The target was a bacterial DUF433 domain-containing protein, possibly a single domain of it, and the binder was a nanobody (VHH).

Target sequence: MLAQLDRITVNPNVCLGQPTIRGMRITVGFVLKLLASNLSVQEVLAAYPELEDEDIRQALNYAAWTVSDKIVSIPSA

Starting nanobody: QLQLVETGGGLVKPGGSLRLSCVVSGFSVLFLAMAWVRQAPGKELEWVSTIISIIDYSYYEDSVRGRFTISTDNAKNTLYLQMSSLKPEDTAVYYCARDNLSADPDPGNFGPWGQGTQVTVSS

Folding the sequences together gives this model.
Amino acid sequence: MLAQLDRITVNPNVCLGQPTIRGMRITVGFVLKLLASNLSVQEVLAAYPELEDEDIRQALNYAAWTVSDKIVSIPSA
Amino acid sequence: QLQLVETGGGLVKPGGSLRLSCVVSGFSVLFLAMAWVRQAPGKELEWVSTIISIIDYSYYEDSVRGRFTISTDNAKNTLYLQMSSLKPEDTAVYYCARDNLSADPDPGNFGPWGQGTQVTVSS
């Protein structure tokens, strides 16, 4: 059973229905993009003091869950 | 500490153009949501535009869409607002600020802020 992700919100009127953090205009994808750009969790939280450690952890868990058992074609450069 | 300095305001005739700059220090604008907010005389703060550079996403208040362009120069860590087709209604003090990305944008809760730069559109 997946962990409960009570901080992940989906509202069609916010960010075009993308998964967001606690109803904010911060998407899960945006958080992942910051981390993938070599920011540490501490640097993300410094830039966005509205976020908490648990928000980051749930964003990562949500992303891990959504990509599980999927086959995805990666675009060539 | 995140610090913001606006420049580029001035007096311009209706239909004219002006480019505002906001030099940011303390953190990279690439990773921030940066906004322009304005306050006309006797009016409340009005959100103008927000850019999130890392995802190449920008959006605008309806009254300025098509006339104003928000952008960044990440090498100079600078935020810009290119204003065209200026109207007397655009007269205000313009501030740059970090957009906190709350569900409903409330510019009163943005921050930190710059000192503001005056734009006056008048014959």
């Amino acid at each position: 059973m997946l962990a409960q992700l009570d901080r992940i919100t989906v509202n069609p009127n916010v960010c075009l229905g993308q998964p967001t953090i606690r109803g904010m205009r911060i998407t899960v994808g945006f958080v992942l993009k910051l981390l993938a750009s070599n920011l540490s969790v501490q640097e993300v939280l410094a830039a966005y003091p509205e976020l908490e450690d648990e928000d980051i952890r749930q964003a990562l868990n949500y992303a891990a869950w959504t990509v599980s058992d999927k086959i995805v074609s990666i675009p060539s450069a | 500490q995140l610090q913001l300095v606006e420049t580029g305001g001035g007096l311009v005739k209706p239909g004219g153009s002006l480019r505002l700059s906001c030099v940011v220090s303390g953190f990279s604008v690439l990773f921030l949501a940066m906004a322009w907010v304005r306050q006309a005389p006797g009016k409340e703060l009005e959100w103008v535009s927000t850019i999130i550079s890392i995802i190449d996403y920008s959006y605008y208040e309806d009254s300025v869409r098509g006339r104003f362009t928000i952008s960044t120069d990440n090498a100079k860590n600078t935020l810009y607002l290119q204003m065209s087709s200026l109207k007397p209604e655009d007269t205000a003090v313009y501030y740059c600020a970090r957009d906190n990305l709350s569900a409903d944008p409330d510019p009163g809760n943005f921050g930190p802020w710059g000192q503001g730069t005056q734009v006056t559109v008048s014959s």

Residues are numbered sequentially along each chain, not by an antibody scheme. The target site combined a helical surface, including Phe30, Lys33, Leu34, Ser37 and Ala47, with loops carrying Arg25, Ile26, Leu39, Tyr48, Pro49 and Glu50. All structures and binding outcomes here were predicted by computation, and none was measured. Each trial changed the best design so far, called the parent.

## Trial 1: Y59M and L101T

The calculation strongly disfavored Y59M with L101T. In the parent, CDR2 Tyr59 hydrogen-bonded to target Arg25, while CDR3 Leu101 lay against target Arg25 and Ile26 and made a main-chain hydrogen bond with the arginine. The variant could not be placed reliably. Both changes touched partners of Arg25, which may explain the damage, but their effects were not separated.

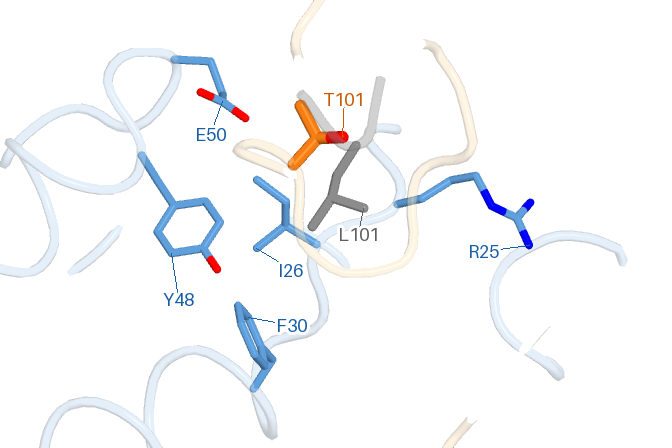
L101T near target Arg25, Ile26 and Tyr48, with the old side chain gray, the new one orange and target residues blue. These views use one predicted model apiece and draw its polar contacts as dashes; the text goes by what most predictions agree on, which may be fewer bonds.

## Trial 2: I52M and N100S

I52M with N100S was favored, and this design became the parent. Binder Met52 rested on target Phe30 as isoleucine had, and binder Ser100 kept asparagine's contact with target Glu50. A backbone hydrogen bond from binder Phe31 to target Tyr48 was lost, so the contacts did not explain the gain. Flexible methionine or compact serine may simply have fitted more easily.

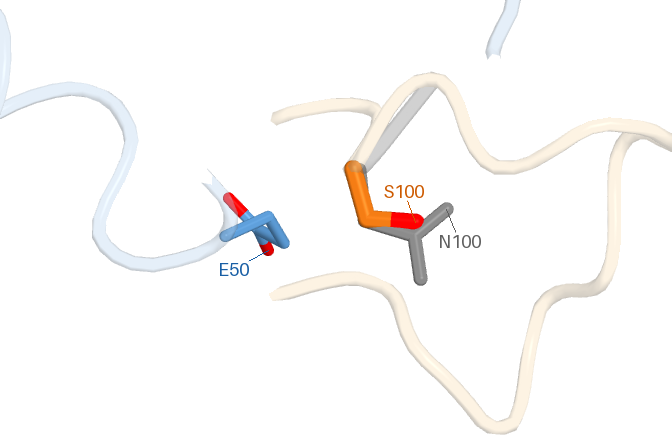
N100S beside target Glu50.

## Trial 3: I55L and Y59R

I55L with Y59R made no appreciable difference, and the parent was kept. Binder Ile55 had touched target Phe30 and Lys33, whereas leucine reached only Phe30. Binder Arg59 gave up tyrosine's hydrogen bond to target Arg25 and found no lasting partner. That bond therefore looked dispensable, casting suspicion on L101T in the first trial.

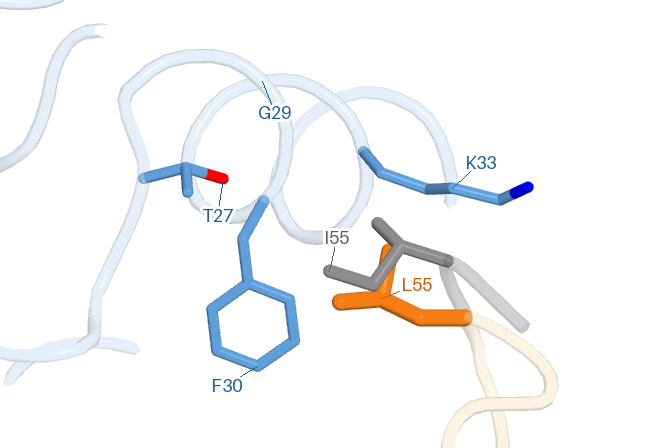
I55L with target Thr27, Gly29, Phe30 and Lys33.

## Trial 4: I54L and D104K

The calculation favored I54L with D104K, and both were carried forward. Binder Leu54 met the same target residues as isoleucine, Phe30, Lys33 and Leu34, while binder position 104 only grazed target Arg25 before and after. Elsewhere, binder Phe31 regained its bond to target Tyr48, and binder Arg98 settled against target Pro49. Leucine branches farther from the backbone and may have suited this largely nonpolar patch better, although the charge reversal could also have contributed.

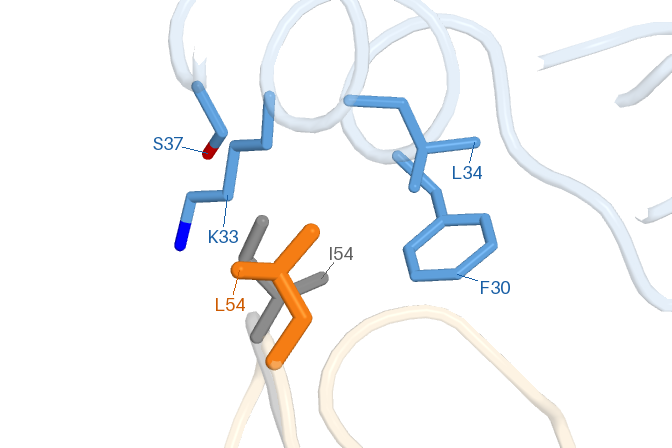
I54L against target Phe30, Lys33, Leu34 and Ser37.

## Trial 5: L32K and R98K

L32K with R98K was heavily disfavored, and no dependable binding pose emerged. Binder Leu32 had covered target Ala47, and binder Arg98 had leaned on target Pro49 while forming a salt bridge with Glu50. Lysine at 32 would bring a charge to a nonpolar contact, and at 98 it would keep the charge without arginine's flat guanidinium group. Either could have been costly.

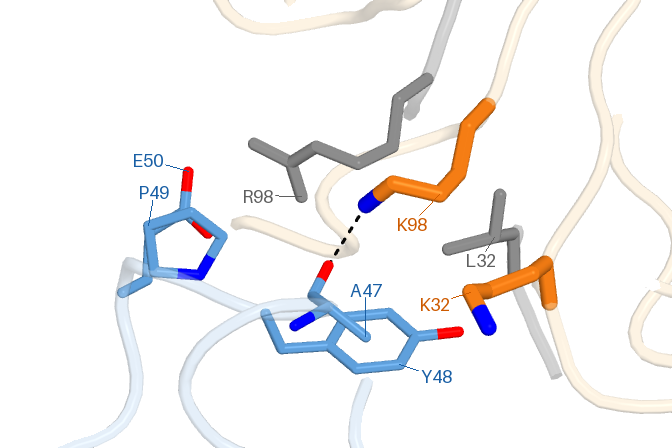
R98K and L32K near target Ala47, Tyr48, Pro49 and Glu50.

## Trial 6: M34I and Y57T

Together, M34I and Y57T were favored and entered the parent. Neither binder position, in CDR1 and CDR2 respectively, held a persistent contact with the target before or after. An effect on how the loops were supported is conceivable, but the interface offered no direct explanation.

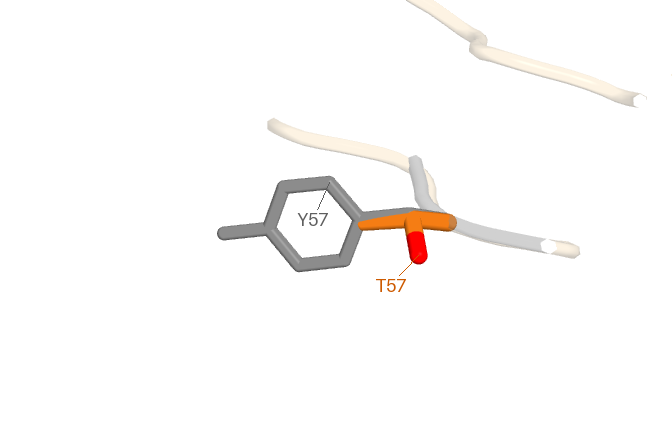
Y57T, with no target residue near enough to be drawn.

## Trial 7: M52E and L54I

M52E with L54I was disfavored. Binder Glu52 only brushed target Arg25 and Phe30, whereas methionine had packed against the Phe30 ring, a surface poorly suited to a carboxylate. Binder Ile54 kept leucine's partners, but binder Leu32 and Arg98 lost their packing against target Ala47 and Pro49, respectively. Both changes may have contributed.

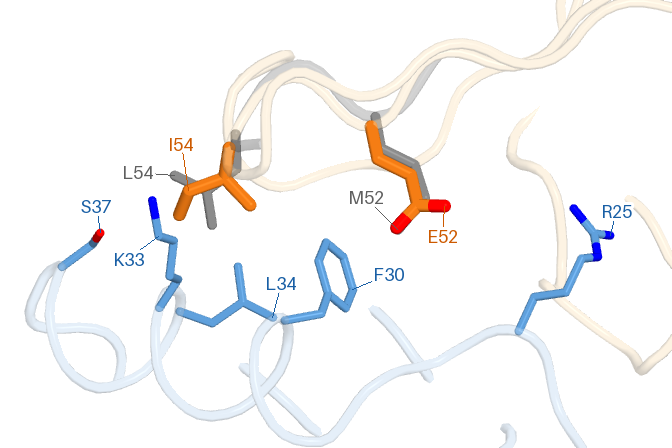
L54I and M52E with target Arg25, Phe30, Lys33 and Leu34.

## Trial 8: F31L and R98N

F31L with R98N was disfavored by a wide margin. Binder Leu31 retained target Leu34, Leu39 and the backbone bond to Tyr48, but no longer reached Ser37. Short, neutral Asn98 on the binder lost target Pro49 and the Glu50 salt bridge, merely skimming Ala47. Binder Leu32 and Ser100 also lost their contacts, suggesting that this side of the interface had loosened.

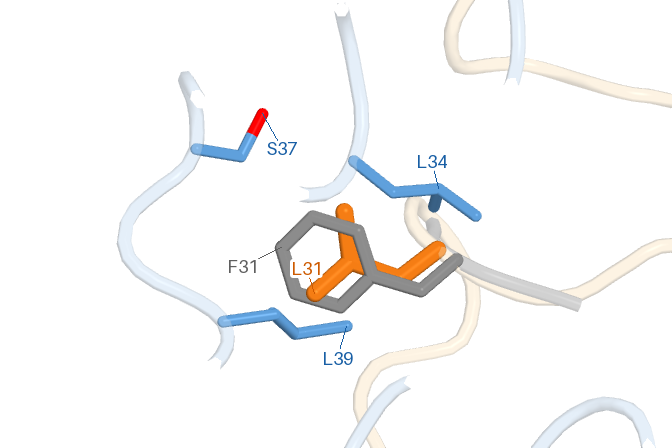
F31L beside target Leu34, Ser37 and Leu39.

## Trial 9: L54I and K104E

The calculation disfavored L54I with K104E. Binder Ile54 still met target Phe30, Lys33 and Leu34, and binder Glu104 remained at the fringe of target Arg25 without forming a salt bridge. These contacts did not account for the loss. The result mirrored trial 4, since isoleucine and an acidic residue again fared worse than leucine and lysine, without revealing which position mattered.

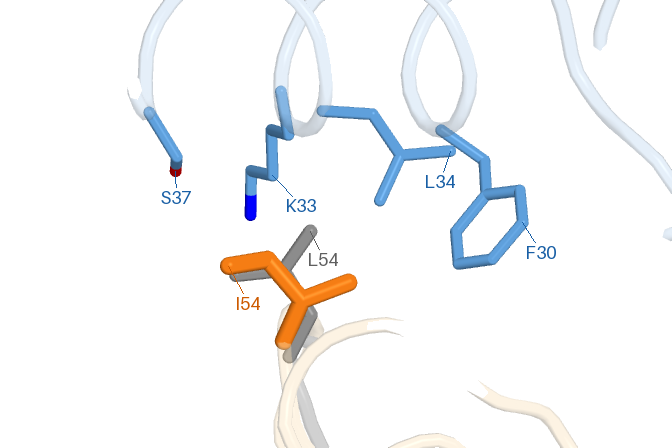
L54I against target Phe30, Lys33, Leu34 and Ser37.

## Trial 10: L101Y and S102H

L101Y with S102H was strongly disfavored, leaving the binder without a credible placement. In the parent, binder Leu101 nestled among target Arg25, Ile26 and Tyr48, and both it and binder Ser102 made backbone hydrogen bonds with Arg25. Bulkier rings plausibly prevented the close approach that such bonds need.

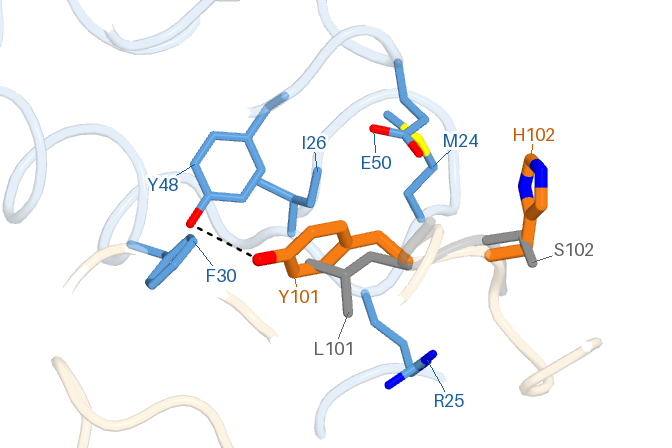
L101Y and S102H near target Met24, Arg25, Ile26 and Tyr48.

## Trial 11: L54I and S100N

L54I with S100N, both returns to starting residues, was sharply disfavored. Each position kept its target partners, yet binder Leu32 came off target Ala47 and binder Arg98 off target Pro49. The penalty exceeded those of the other trials containing L54I, hinting that the smaller serine was useful at binder position 100, although no trial changed it alone.

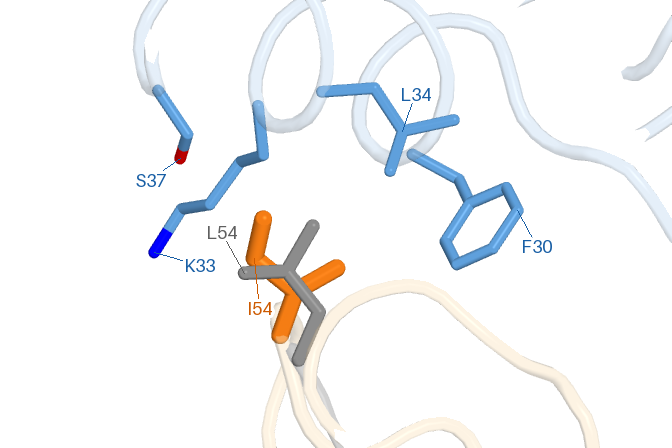
L54I with target Phe30, Lys33, Leu34 and Ser37.

## Trial 12: F31L and A33K

The calculation heavily disfavored F31L with A33K and gave no trustworthy pose. Binder Phe31 had spanned target Leu34, Ser37 and Leu39, and both it and binder Ala33 had made backbone hydrogen bonds to target Tyr48. A long, charged lysine may not have fitted where alanine sat, and losing the aromatic ring may have hurt as well.

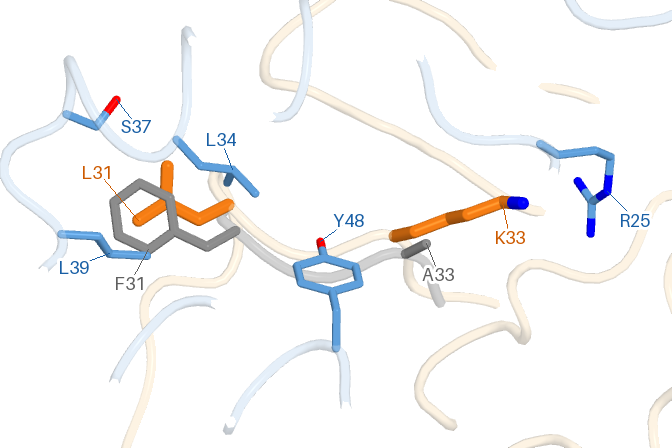
F31L and A33K near target Arg25, Leu34, Ser37, Leu39 and Tyr48.

## Trial 13: T57N and G108R

T57N with G108R was essentially neutral and was not adopted. Neither the old nor the new binder residues engaged the target steadily, which was consistent with the tolerance of even a large, charged replacement for glycine.

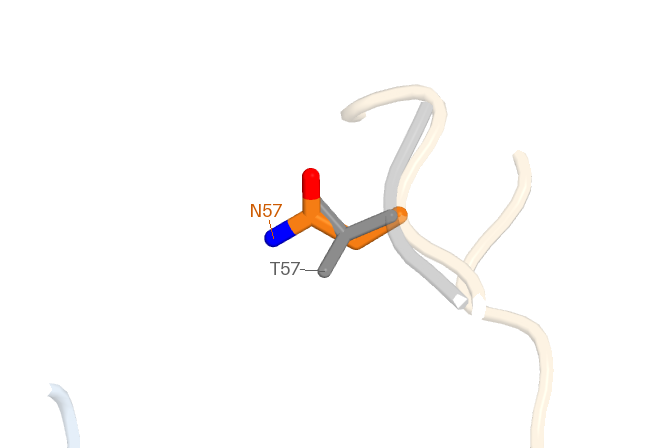
T57N, with no target residue close enough to appear.

## Trial 14: F27W and S102Q

F27W with S102Q was neither favored nor disfavored, so the parent stood. Binder Trp27 extended phenylalanine's contact with target Ala47 to Glu43 and Ala46, but binder Leu32 lost its hold on Ala47, perhaps offsetting any gain. Binder Gln102 preserved the backbone bond to target Arg25, an interaction that need not depend on a particular side chain.

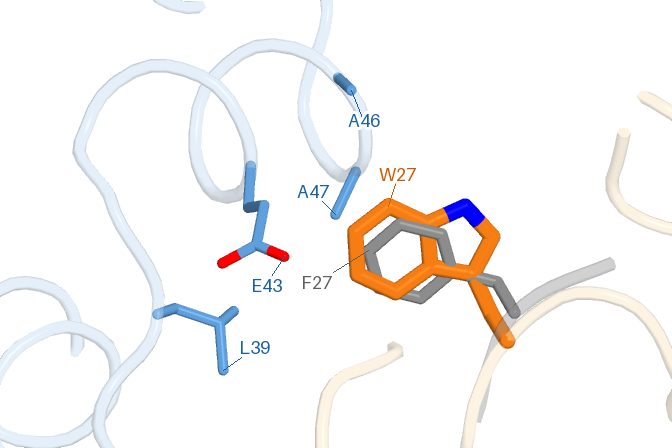
F27W beside target Leu39, Glu43, Ala46 and Ala47.

## Trial 15: L32M and R98H

L32M with R98H was strongly disfavored. Binder Met32 left target Ala47 and only grazed Tyr48. Binder His98 lay against target Tyr48 in place of arginine's Pro49 contact and Glu50 salt bridge, and binder Ser100 also parted from Glu50. Histidine, shorter and mostly uncharged, was probably a poor substitute for arginine.

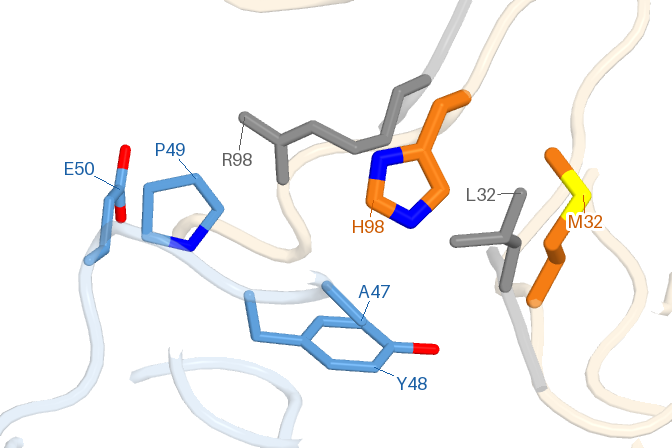
R98H and L32M with target Ala47, Tyr48, Pro49 and Glu50.

## Trial 16: L101I and P105A

The calculation disfavored L101I with P105A. Binder Ile101 kept the main-chain bond to target Arg25, still touched Ile26 and Tyr48, and gained Met24, but stopped packing against Arg25. Binder Ala105 scarcely reached that arginine, where proline had rested on it, and binder Ser100 lost target Glu50. Thinner packing around Arg25 was a plausible cause.

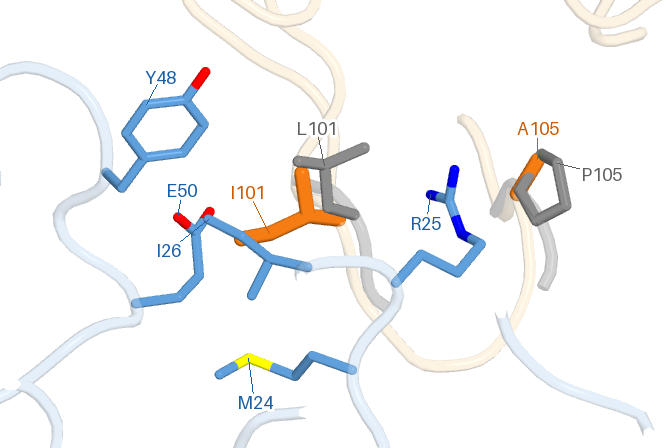
L101I and P105A near target Met24, Arg25, Ile26, Tyr48 and Glu50.

## Trial 17: F31Y and L101Y

F31Y with L101Y was heavily disfavored, and the complex could not be modelled with confidence. Binder Tyr31 would add a hydroxyl where phenylalanine met target Leu34, Ser37 and Leu39, while binder Tyr101 would put a ring in leucine's place among target Arg25, Ile26 and Tyr48. Crowding at 101 would also fit trial 10, though F31Y could have shared the blame.

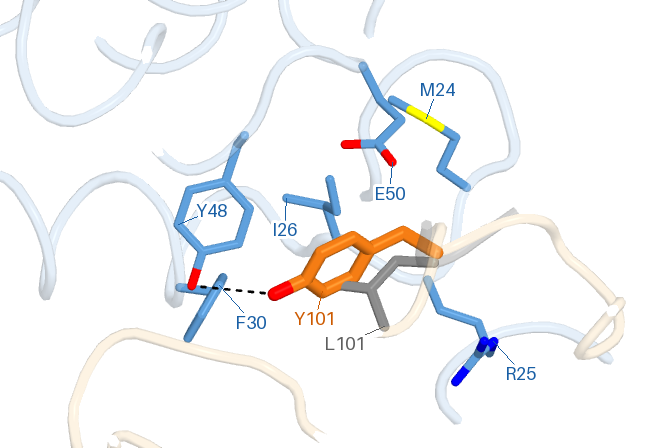
L101Y among target Arg25, Ile26, Phe30 and Tyr48.

## The resulting design

The best design was the one from trial 6, carrying M34I, I52M, I54L, Y57T, N100S and D104K. The calculation strongly favored it over the start, and its interface was predicted with moderate confidence.

Final nanobody: QLQLVETGGGLVKPGGSLRLSCVVSGFSVLFLAIAWVRQAPGKELEWVSTIMSLIDTSYYEDSVRGRFTISTDNAKNTLYLQMSSLKPEDTAVYYCARDSLSAKPDPGNFGPWGQGTQVTVSS

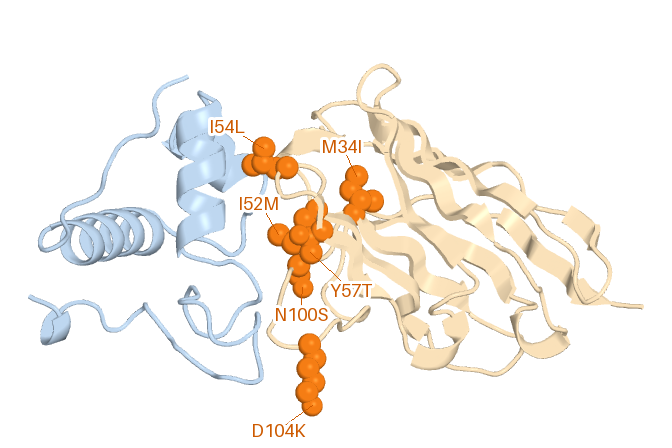
The final complex, with the target pale blue, the binder pale orange and side chains that differ from the start as orange spheres.

Because changes came in pairs, the preferences of single positions remain inferences. Against the target's helical surface, the predictions favored nonpolar binder side chains: Phe31 over target Leu34 and Leu39, Leu32 on target Ala47, and Met52 and Leu54 around target Phe30. At the target's loops, they favored binder Arg98 bridging to target Glu50, with a small Ser100 alongside, and a small binder Ala33 making its backbone bond to target Tyr48. Target Arg25 was held by binder Leu101 and Pro105, by backbone bonds from binder positions 101 and 102, and by a salt bridge from binder Asp99, which was never varied.

Binder positions 27, 55, 59 and 108 showed some latitude, and 102 accepted glutamine. The predictions argued against replacing binder Arg98 or Phe31, introducing charge at binder positions 32, 33 or 52, and exchanging binder Leu101 for an aromatic or beta-branched residue.